# Fitting a nanobody to a SWIM-type domain

How does a binder grip a surface where oily side chains lie among charged ones? Burying hydrocarbon is favorable, but a polar group that loses its water needs a new partner. That is the problem posed by this site on a SWIM-type domain-containing protein from Eubacteriales, where leucines, isoleucines and glycines share space with an aspartate and an arginine. Nothing here has been assayed: all structures and effects on binding are a model's predictions.

Target: MTIHGILKSLSAEDLALTKRYYESIQPFEVQPSDTYEFDAEFPAEDGERIIAEITLDENAEIKDLYCTCRAGGLCVHLAAMMYDMEERKTVFFSGCMPR

Starting nanobody: QVQLQESGGGLVAAGGSLRLSCAASGNGFFIMTLGWYRQAPGKERELVASISSFDNTNYADSVKGRFTISRDNAKNTVYLAMASLKPEDTAVYYCAASKSSFLPPDELSESNVDYWGQGTQVTVSS

Backbone model:
């Protein structure tokens, strides 16, 4: 299961929502925190910060997904992270990207 | 297009157990919110259990503690394990899936279900 695969599997409505949300939070960029770990912060309603994390394996397949928003599934925050990472080509090669 | 096919229904004595399976074909199963609905004769169809892509679950009060929903994304399958069955659980059970990937399990409703299975009969005898 890859980031590209998830983005392709989104319904047209959810992809459009993801793009609109992504545009609304600019400037935004996913931050690498380790070789295969990536995180981002999002504005929160009610003052609580939203933090999302993506962990990849050596083949750039998704190993773990986490978000503090407690949506209980794939959320718009994780989708926006994936959208940014695909647009910037952060993970498409060897699973590591130089800045 | 996703197709859903239920199996595992049948006749079982009160107090017994049964496990329903729903196999999905097509793309995108692993990010869908999934559920089980049931419809008893003369009654409206009701949600029994739902599960998100991250395994968060929701249950109807009438089945809490007796039923367990689970999913296996490698097999494109959702399960309903039913224990301590009662005659009131007699119904046609339907597998359901929503394309809304951002849908929490407690927000699954008939209005946002995109795919239904054909149904499998569960009959619980006294």
């Amino acid at each position: 299961m890859t980031i590209h695969g998830i983005l392709k599997s989104l319904s047209a409505e959810d992809l459009a929502l993801t793009k609109r949300y992504y545009e609304s939070i600019q400037p935004f960029e996913v931050q690498p925190s380790d070789t295969y770990e990536f995180d981002a912060e999002f504005p929160a309603e009610d003052g609580e910060r939203i933090i999302a994390e993506i962990t990849l394996d050596e083949n750039a397949e998704i190993k773990d997904l986490y978000c503090t928003c407690r949506a209980g599934g794939l959320c718009v925050h994780l989708a926006a992270m994936m959208y940014d990472m695909e647009e910037r080509k952060t993970v498409f090669f060897s699973g590591c990207m130089p800045r | 297009q996703v197709q859903l096919q239920e199996s595992g229904g049948g006749l079982v004595a009160a107090g017994g157990s049964l496990r329903l399976s729903c196999a999905a074909s097509g793309n995108g199963f692993f990010i869908m919110t999934l559920g089980w609905y049931r419809q008893a004769p003369g009654k409206e169809r009701e949600l029994v259990a739902s599960i998100s892509s991250f395994d968060n679950t929701n249950y109807a009060d009438s089945v809490k503690g007796r039923f367990t929903i689970s999913r296996d994304n490698a097999k494109n399958t959702v399960y309903l394990a039913m224990a301590s069955l009662k005659p009131e659980d007699t119904a046609v059970y339907y597998c359901a899936a929503s394309k809304s990937s951002f849908l929490p399990p407690d927000e699954l409703s008939e209005s946002n279900v995109d795919y239904w299975g054909q149904g499998t009969q569960v009959t619980v005898s006294s």

Residues are numbered sequentially along each chain, not by an antibody convention. Each variant is compared with the parent, the best design up to that point.

## S101R and P105E

The starting nanobody has no reliable pose, so the partners of its CDR3 residues Ser101 and Pro105 are unknown. What happens when they become arginine and glutamate?

The variant scores below the parent and is dropped. Its pose is also uncertain, leaving the result unexplained.

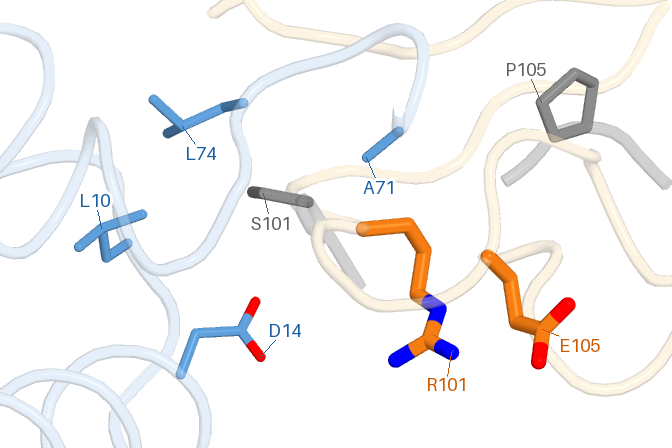
S101R and P105E, with old side chains in gray, new ones in orange, and target Leu10, Asp14, Ala71 and Leu74 in blue. Dashes in these pictures mark polar contacts in a single prediction; a bond that most other predictions lack is treated as absent in the text.

## S100T

CDR3's Ser100 likewise has no known partner. How does threonine, one methyl group larger, compare?

Predicted affinity falls, so serine stays. There is still no dependable pose to suggest why.

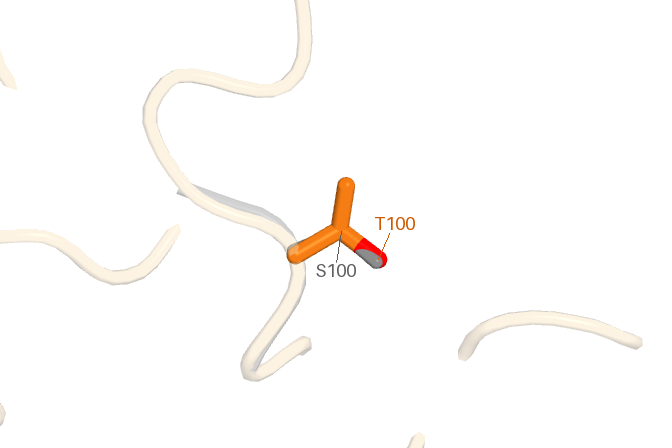
S100T, with the old binder laid onto the new pose and no target residue close enough to draw.

## P104M

Pro104, also in CDR3 and without known contacts, restricts the backbone. What does a flexible methionine do here?

This variant scores above the parent and takes its place. A credible pose emerges, with Met104 against the target's Arg70, Ala71 and Gly72. The longer side chain may supply useful contact, or losing proline may let CDR3 settle.

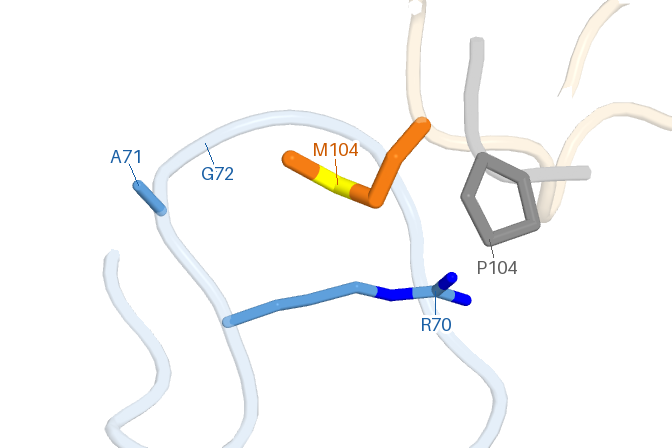
P104M beside target Arg70, Ala71 and Gly72.

## I31V

In CDR1, Ile31 rests against target Ser9 and Leu10. What follows from trimming it to valine?

The replacement is predicted to be harmless, but brings no clear gain and is not adopted. Val31 meets target Ile6 and Ser9, apparently trading one hydrophobic neighbor for another.

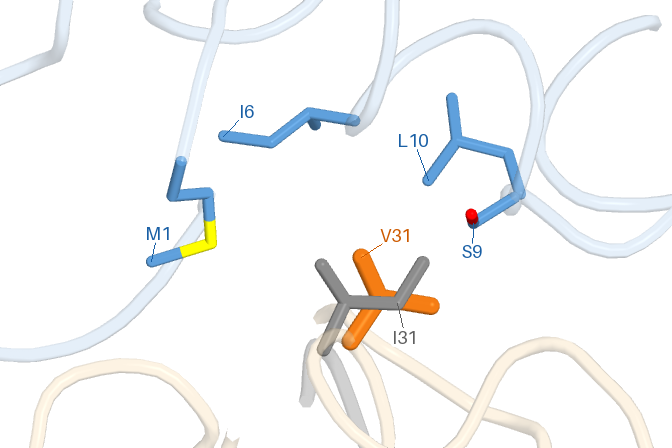
I31V with target Met1, Ile6, Ser9 and Leu10.

## L103V

Leu103 in CDR3 only grazes target Arg70. How does the shorter valine fare?

Predicted affinity hardly moves, and the parent stands. Val103 has no lasting target contact. Elsewhere, the binder's Ser100 gains a hydrogen bond to target Asp14 and Met104 reaches target Gly73, while Ile31 leaves target Leu10. Leucine's own contact probably matters little.

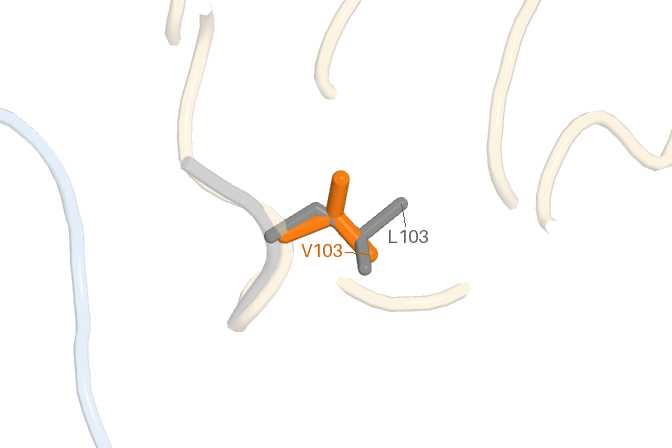
L103V, with no target residue near enough to draw.

## F54Y and S101T

Phe54 in CDR2 lies against target Met1, Leu65, Gly73 and Leu74, while Ser101's backbone hydrogen-bonds to target Asp14. What if the first gains a hydroxyl and the second a methyl?

The pair scores far below the parent and is discarded. The pose becomes unreliable. A hydroxyl may sit poorly among oily residues, or threonine may crowd CDR3, but the two effects cannot be separated.

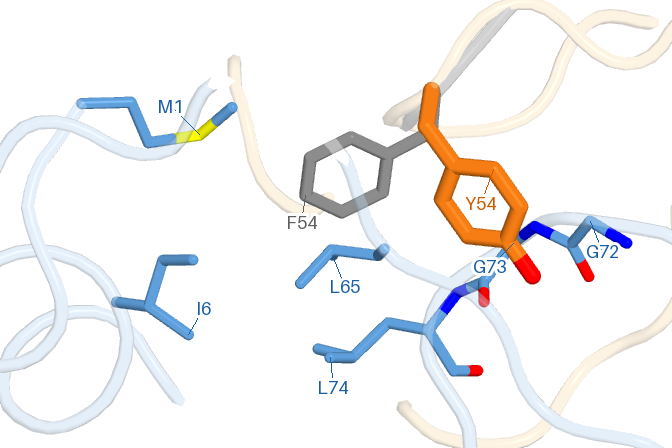
F54Y laid onto the earlier pose, with target Met1, Ile6, Leu65 and Leu74.

## S101P

What happens when Ser101 alone, with its backbone bond to target Asp14, becomes proline?

Predicted affinity falls sharply, and serine is retained. No trustworthy pose remains. Proline has no backbone NH to offer a carboxylate, and its ring may also distort a turn that suits serine.

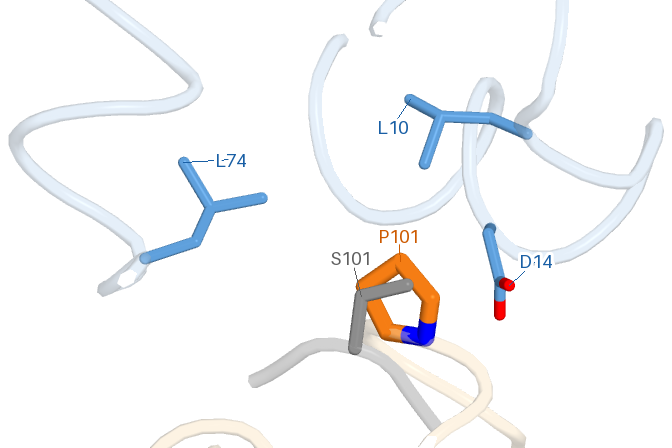
S101P near target Leu10, Asp14 and Leu74.

## I31G

Ile31 still touches target Ser9 and Leu10. What if glycine removes the side chain altogether?

This is predicted to be very harmful and is rejected. The model no longer places the binder with confidence. Since valine is tolerated, the position probably needs some hydrophobic bulk, or a stiffer backbone than glycine gives.

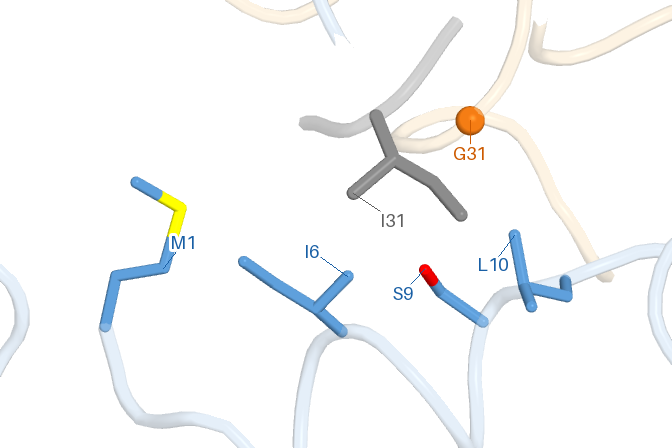
I31G with target Met1, Ile6, Ser9 and Leu10.

## S53R

Ser53 in CDR2 brushes target Leu74. What does a long, charged arginine do there?

The variant scores far below the parent, which stays. With the pose now uncertain, a reasonable guess is that arginine finds too little room, or no partner for its charge, beside the leucine.

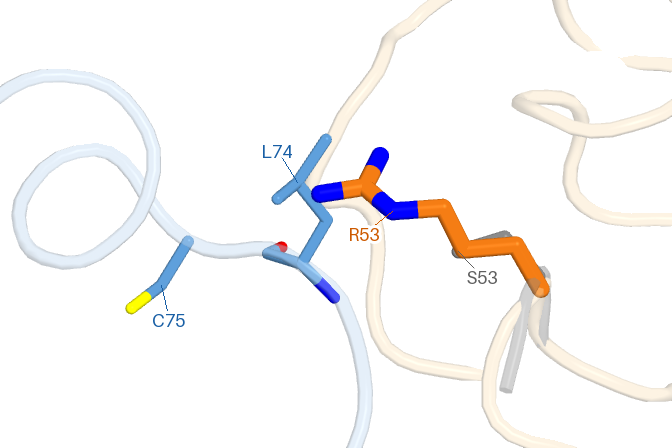
S53R laid onto the earlier pose, near target Leu74 and Cys75.

## S52V

Neighboring Ser52 makes no persistent contact with the target. Does a change to valine matter?

Predicted affinity rises, and this becomes the parent. Val52 lightly touches target Gly72 and Gly73, yet target Arg70 loses both a hydrogen bond to the binder's Phe102 backbone and a salt bridge to its Glu107. Valine may fit well against the glycine loop, but the contacts alone do not explain the gain.

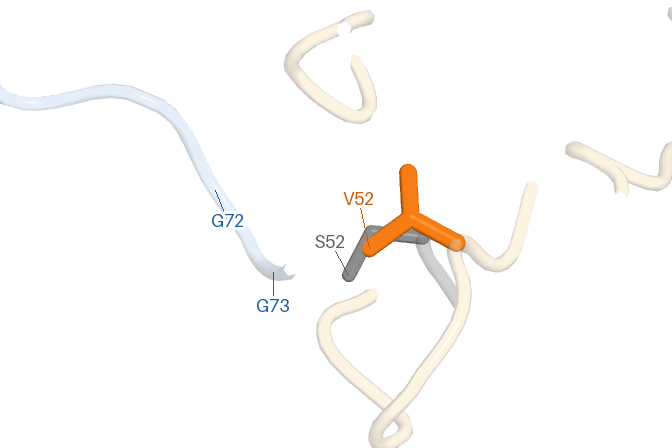
S52V beside target Gly72 and Gly73.

## V52I and F102I

Val52 skims the target's glycines, while CDR3's Phe102 nestles among target Leu10, Asp14, Leu17, Leu74, Cys75, Val76 and Ala79. What if both become isoleucine?

Together they are predicted to be strongly harmful, and neither is kept. The pose is no longer dependable. Isoleucine may fail to fill the ring's space at 102, though crowding at 52 could also contribute.

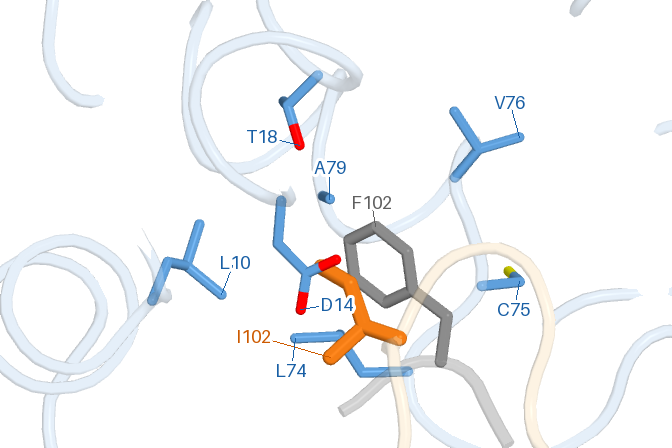
F102I among target Leu10, Asp14, Leu74, Val76 and Ala79.

## S101Y

Ser101 continues to bond to target Asp14 through its backbone. How does tyrosine, which keeps the backbone NH, perform?

It scores far below the parent and is set aside. Again the pose is unresolved. An available NH is evidently not enough, and the likelier lesson from both proline and tyrosine is that the local shape suits serine.

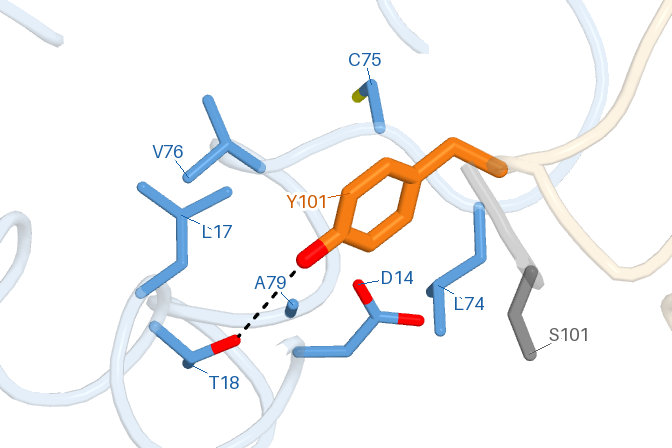
S101Y near target Asp14, Leu17, Leu74 and Val76.

## I31V and S53A

Ile31 contacts target Ser9 and Leu10, and Ser53 now grazes target Gly73 and Leu74. What comes of shrinking them to valine and alanine?

The combination is predicted to be helpful, and both replacements carry forward. Val31 meets target Ile6 and Ser9, while Ala53 keeps serine's light contacts. The binder's Asn56 gains a hydrogen bond to the backbone of target Ala71, and Phe102 regains its backbone bond to target Arg70, although Met104 leaves Ala71.

I31V alone is neutral in an earlier parent, which hints that a small, nonpolar Ala53 suits the neighboring leucine. S53A is never tried alone, however, so the credit belongs to the pair.

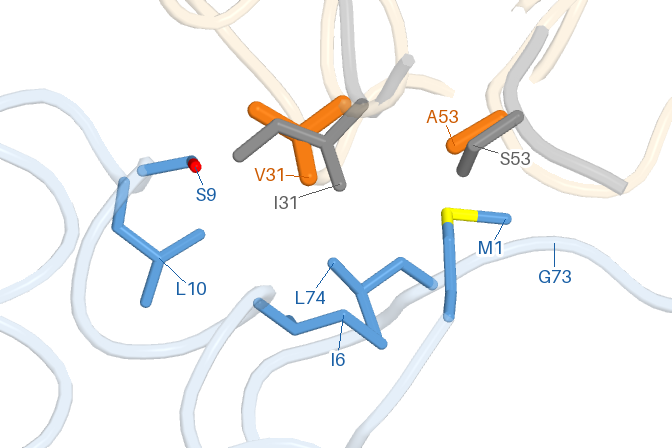
I31V and S53A with target Ile6, Ser9, Leu10, Gly73 and Leu74.

## G28A and D106S

Gly28 in CDR1 just reaches target Ser9, and Asp106 in CDR3 has no steady partner on the target. What do alanine and serine, respectively, change?

The variant scores about level with the parent and is not taken up. Ala28 sits more fully against target Ser9, while Ser106 stays out of contact. Both positions may be peripheral.

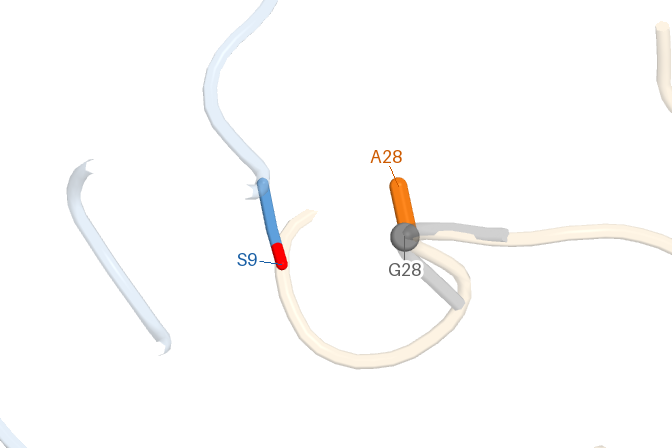
G28A beside target Ser9.

## L103Y

Leu103 has only a glancing contact with target Arg70. What does tyrosine do in its place?

Predicted affinity falls steeply, so leucine remains. The binder can no longer be placed reliably. Given that valine is tolerated, the larger, polar-tipped ring may clash or reshape CDR3.

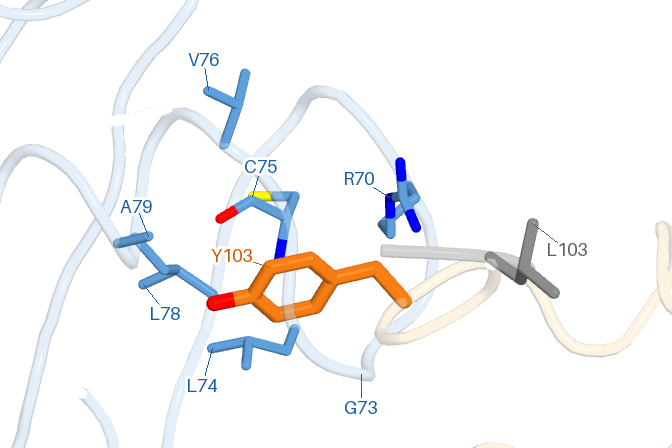
L103Y laid onto the earlier pose, with target Arg70, Gly73, Leu74 and Val76.

## S101G and F102M

Ser101 bonds to target Asp14. Phe102 occupies its largely hydrophobic pocket and bonds through its backbone to target Arg70. How do glycine at 101 and methionine at 102 compare?

The pair is predicted to be highly harmful and is dropped. No convincing pose survives. Glycine may loosen the loop, methionine may be a poor substitute for a flat ring, or both.

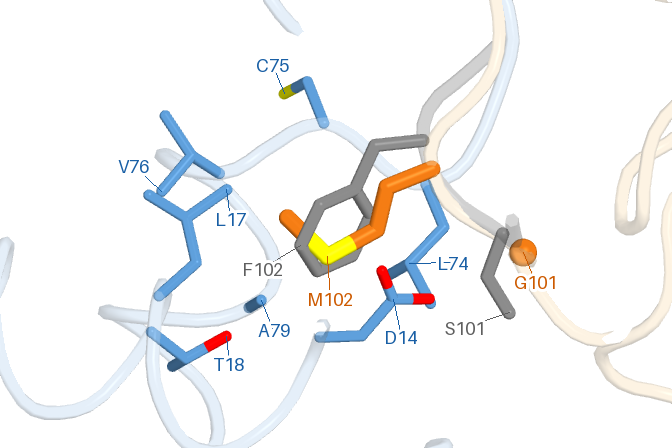
F102M and S101G with target Asp14, Leu17, Leu74, Val76 and Ala79.

## S100G and F102L

Ser100 lightly touches target Asp14, and Phe102 holds the same pocket and backbone bond. What if they become glycine and leucine?

This variant scores far below the parent and is not kept. Its pose is uncertain too. Every variant lacking Phe102 fares badly, suggesting that the pocket prefers the aromatic ring, but each carries a second replacement that could share the blame.

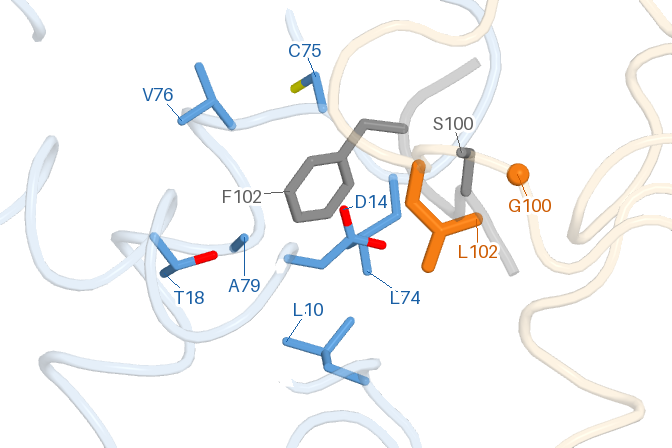
F102L and S100G with target Leu10, Asp14, Leu74, Val76 and Ala79.

## The resulting design

The best design combines I31V, S52V, S53A and P104M. It scores far above the start, and its predicted interface is moderately confident.

Final nanobody: QVQLQESGGGLVAAGGSLRLSCAASGNGFFVMTLGWYRQAPGKERELVASIVAFDNTNYADSVKGRFTISRDNAKNTVYLAMASLKPEDTAVYYCAASKSSFLMPDELSESNVDYWGQGTQVTVSS

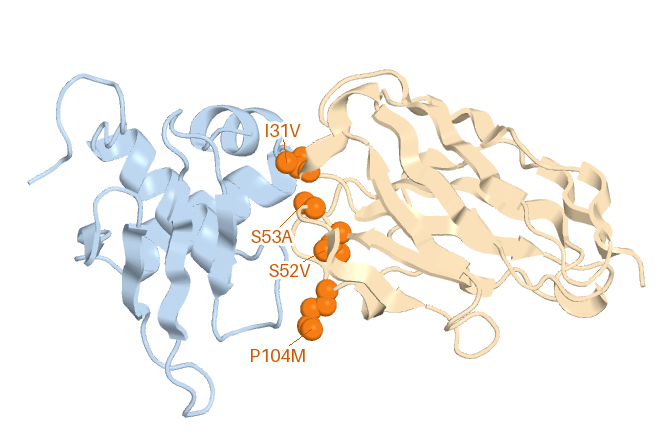
The final complex, with the target in pale blue, the binder in pale orange and side chains that differ from the start as orange spheres.

## What this target wants from a binder

The predictions favor hydrophobic contact supported by hydrogen bonds that involve backbone groups. The binder's Phe102 appears central, sitting among target Leu10, Leu17, Leu74, Val76 and Ala79 while its backbone bonds to target Arg70. Beside it, serine is the preferred residue at 101, with its backbone bonded to target Asp14. Methionine is favored over proline at 104, against target Arg70.

In CDR1, Phe30 covers target Met1, Gly5, Ile6 and Ser9, and position 31 suits a branched hydrophobic residue such as valine. In CDR2, Phe54 meets target Met1, Ile6, Ile62 and Leu65, and Asn56 bonds to the backbone of target Ala71. Compact, nonpolar Val52 and Ala53 suit the target's glycine loop.

The predictions disfavor glycine at 31, arginine at 53, proline or tyrosine at 101, and tyrosine at 103. Threonine at 100 also looks unfavorable, though only in the poorly placed starting design. Replacing Phe54 or Phe102 looks risky, on evidence that comes only from paired replacements.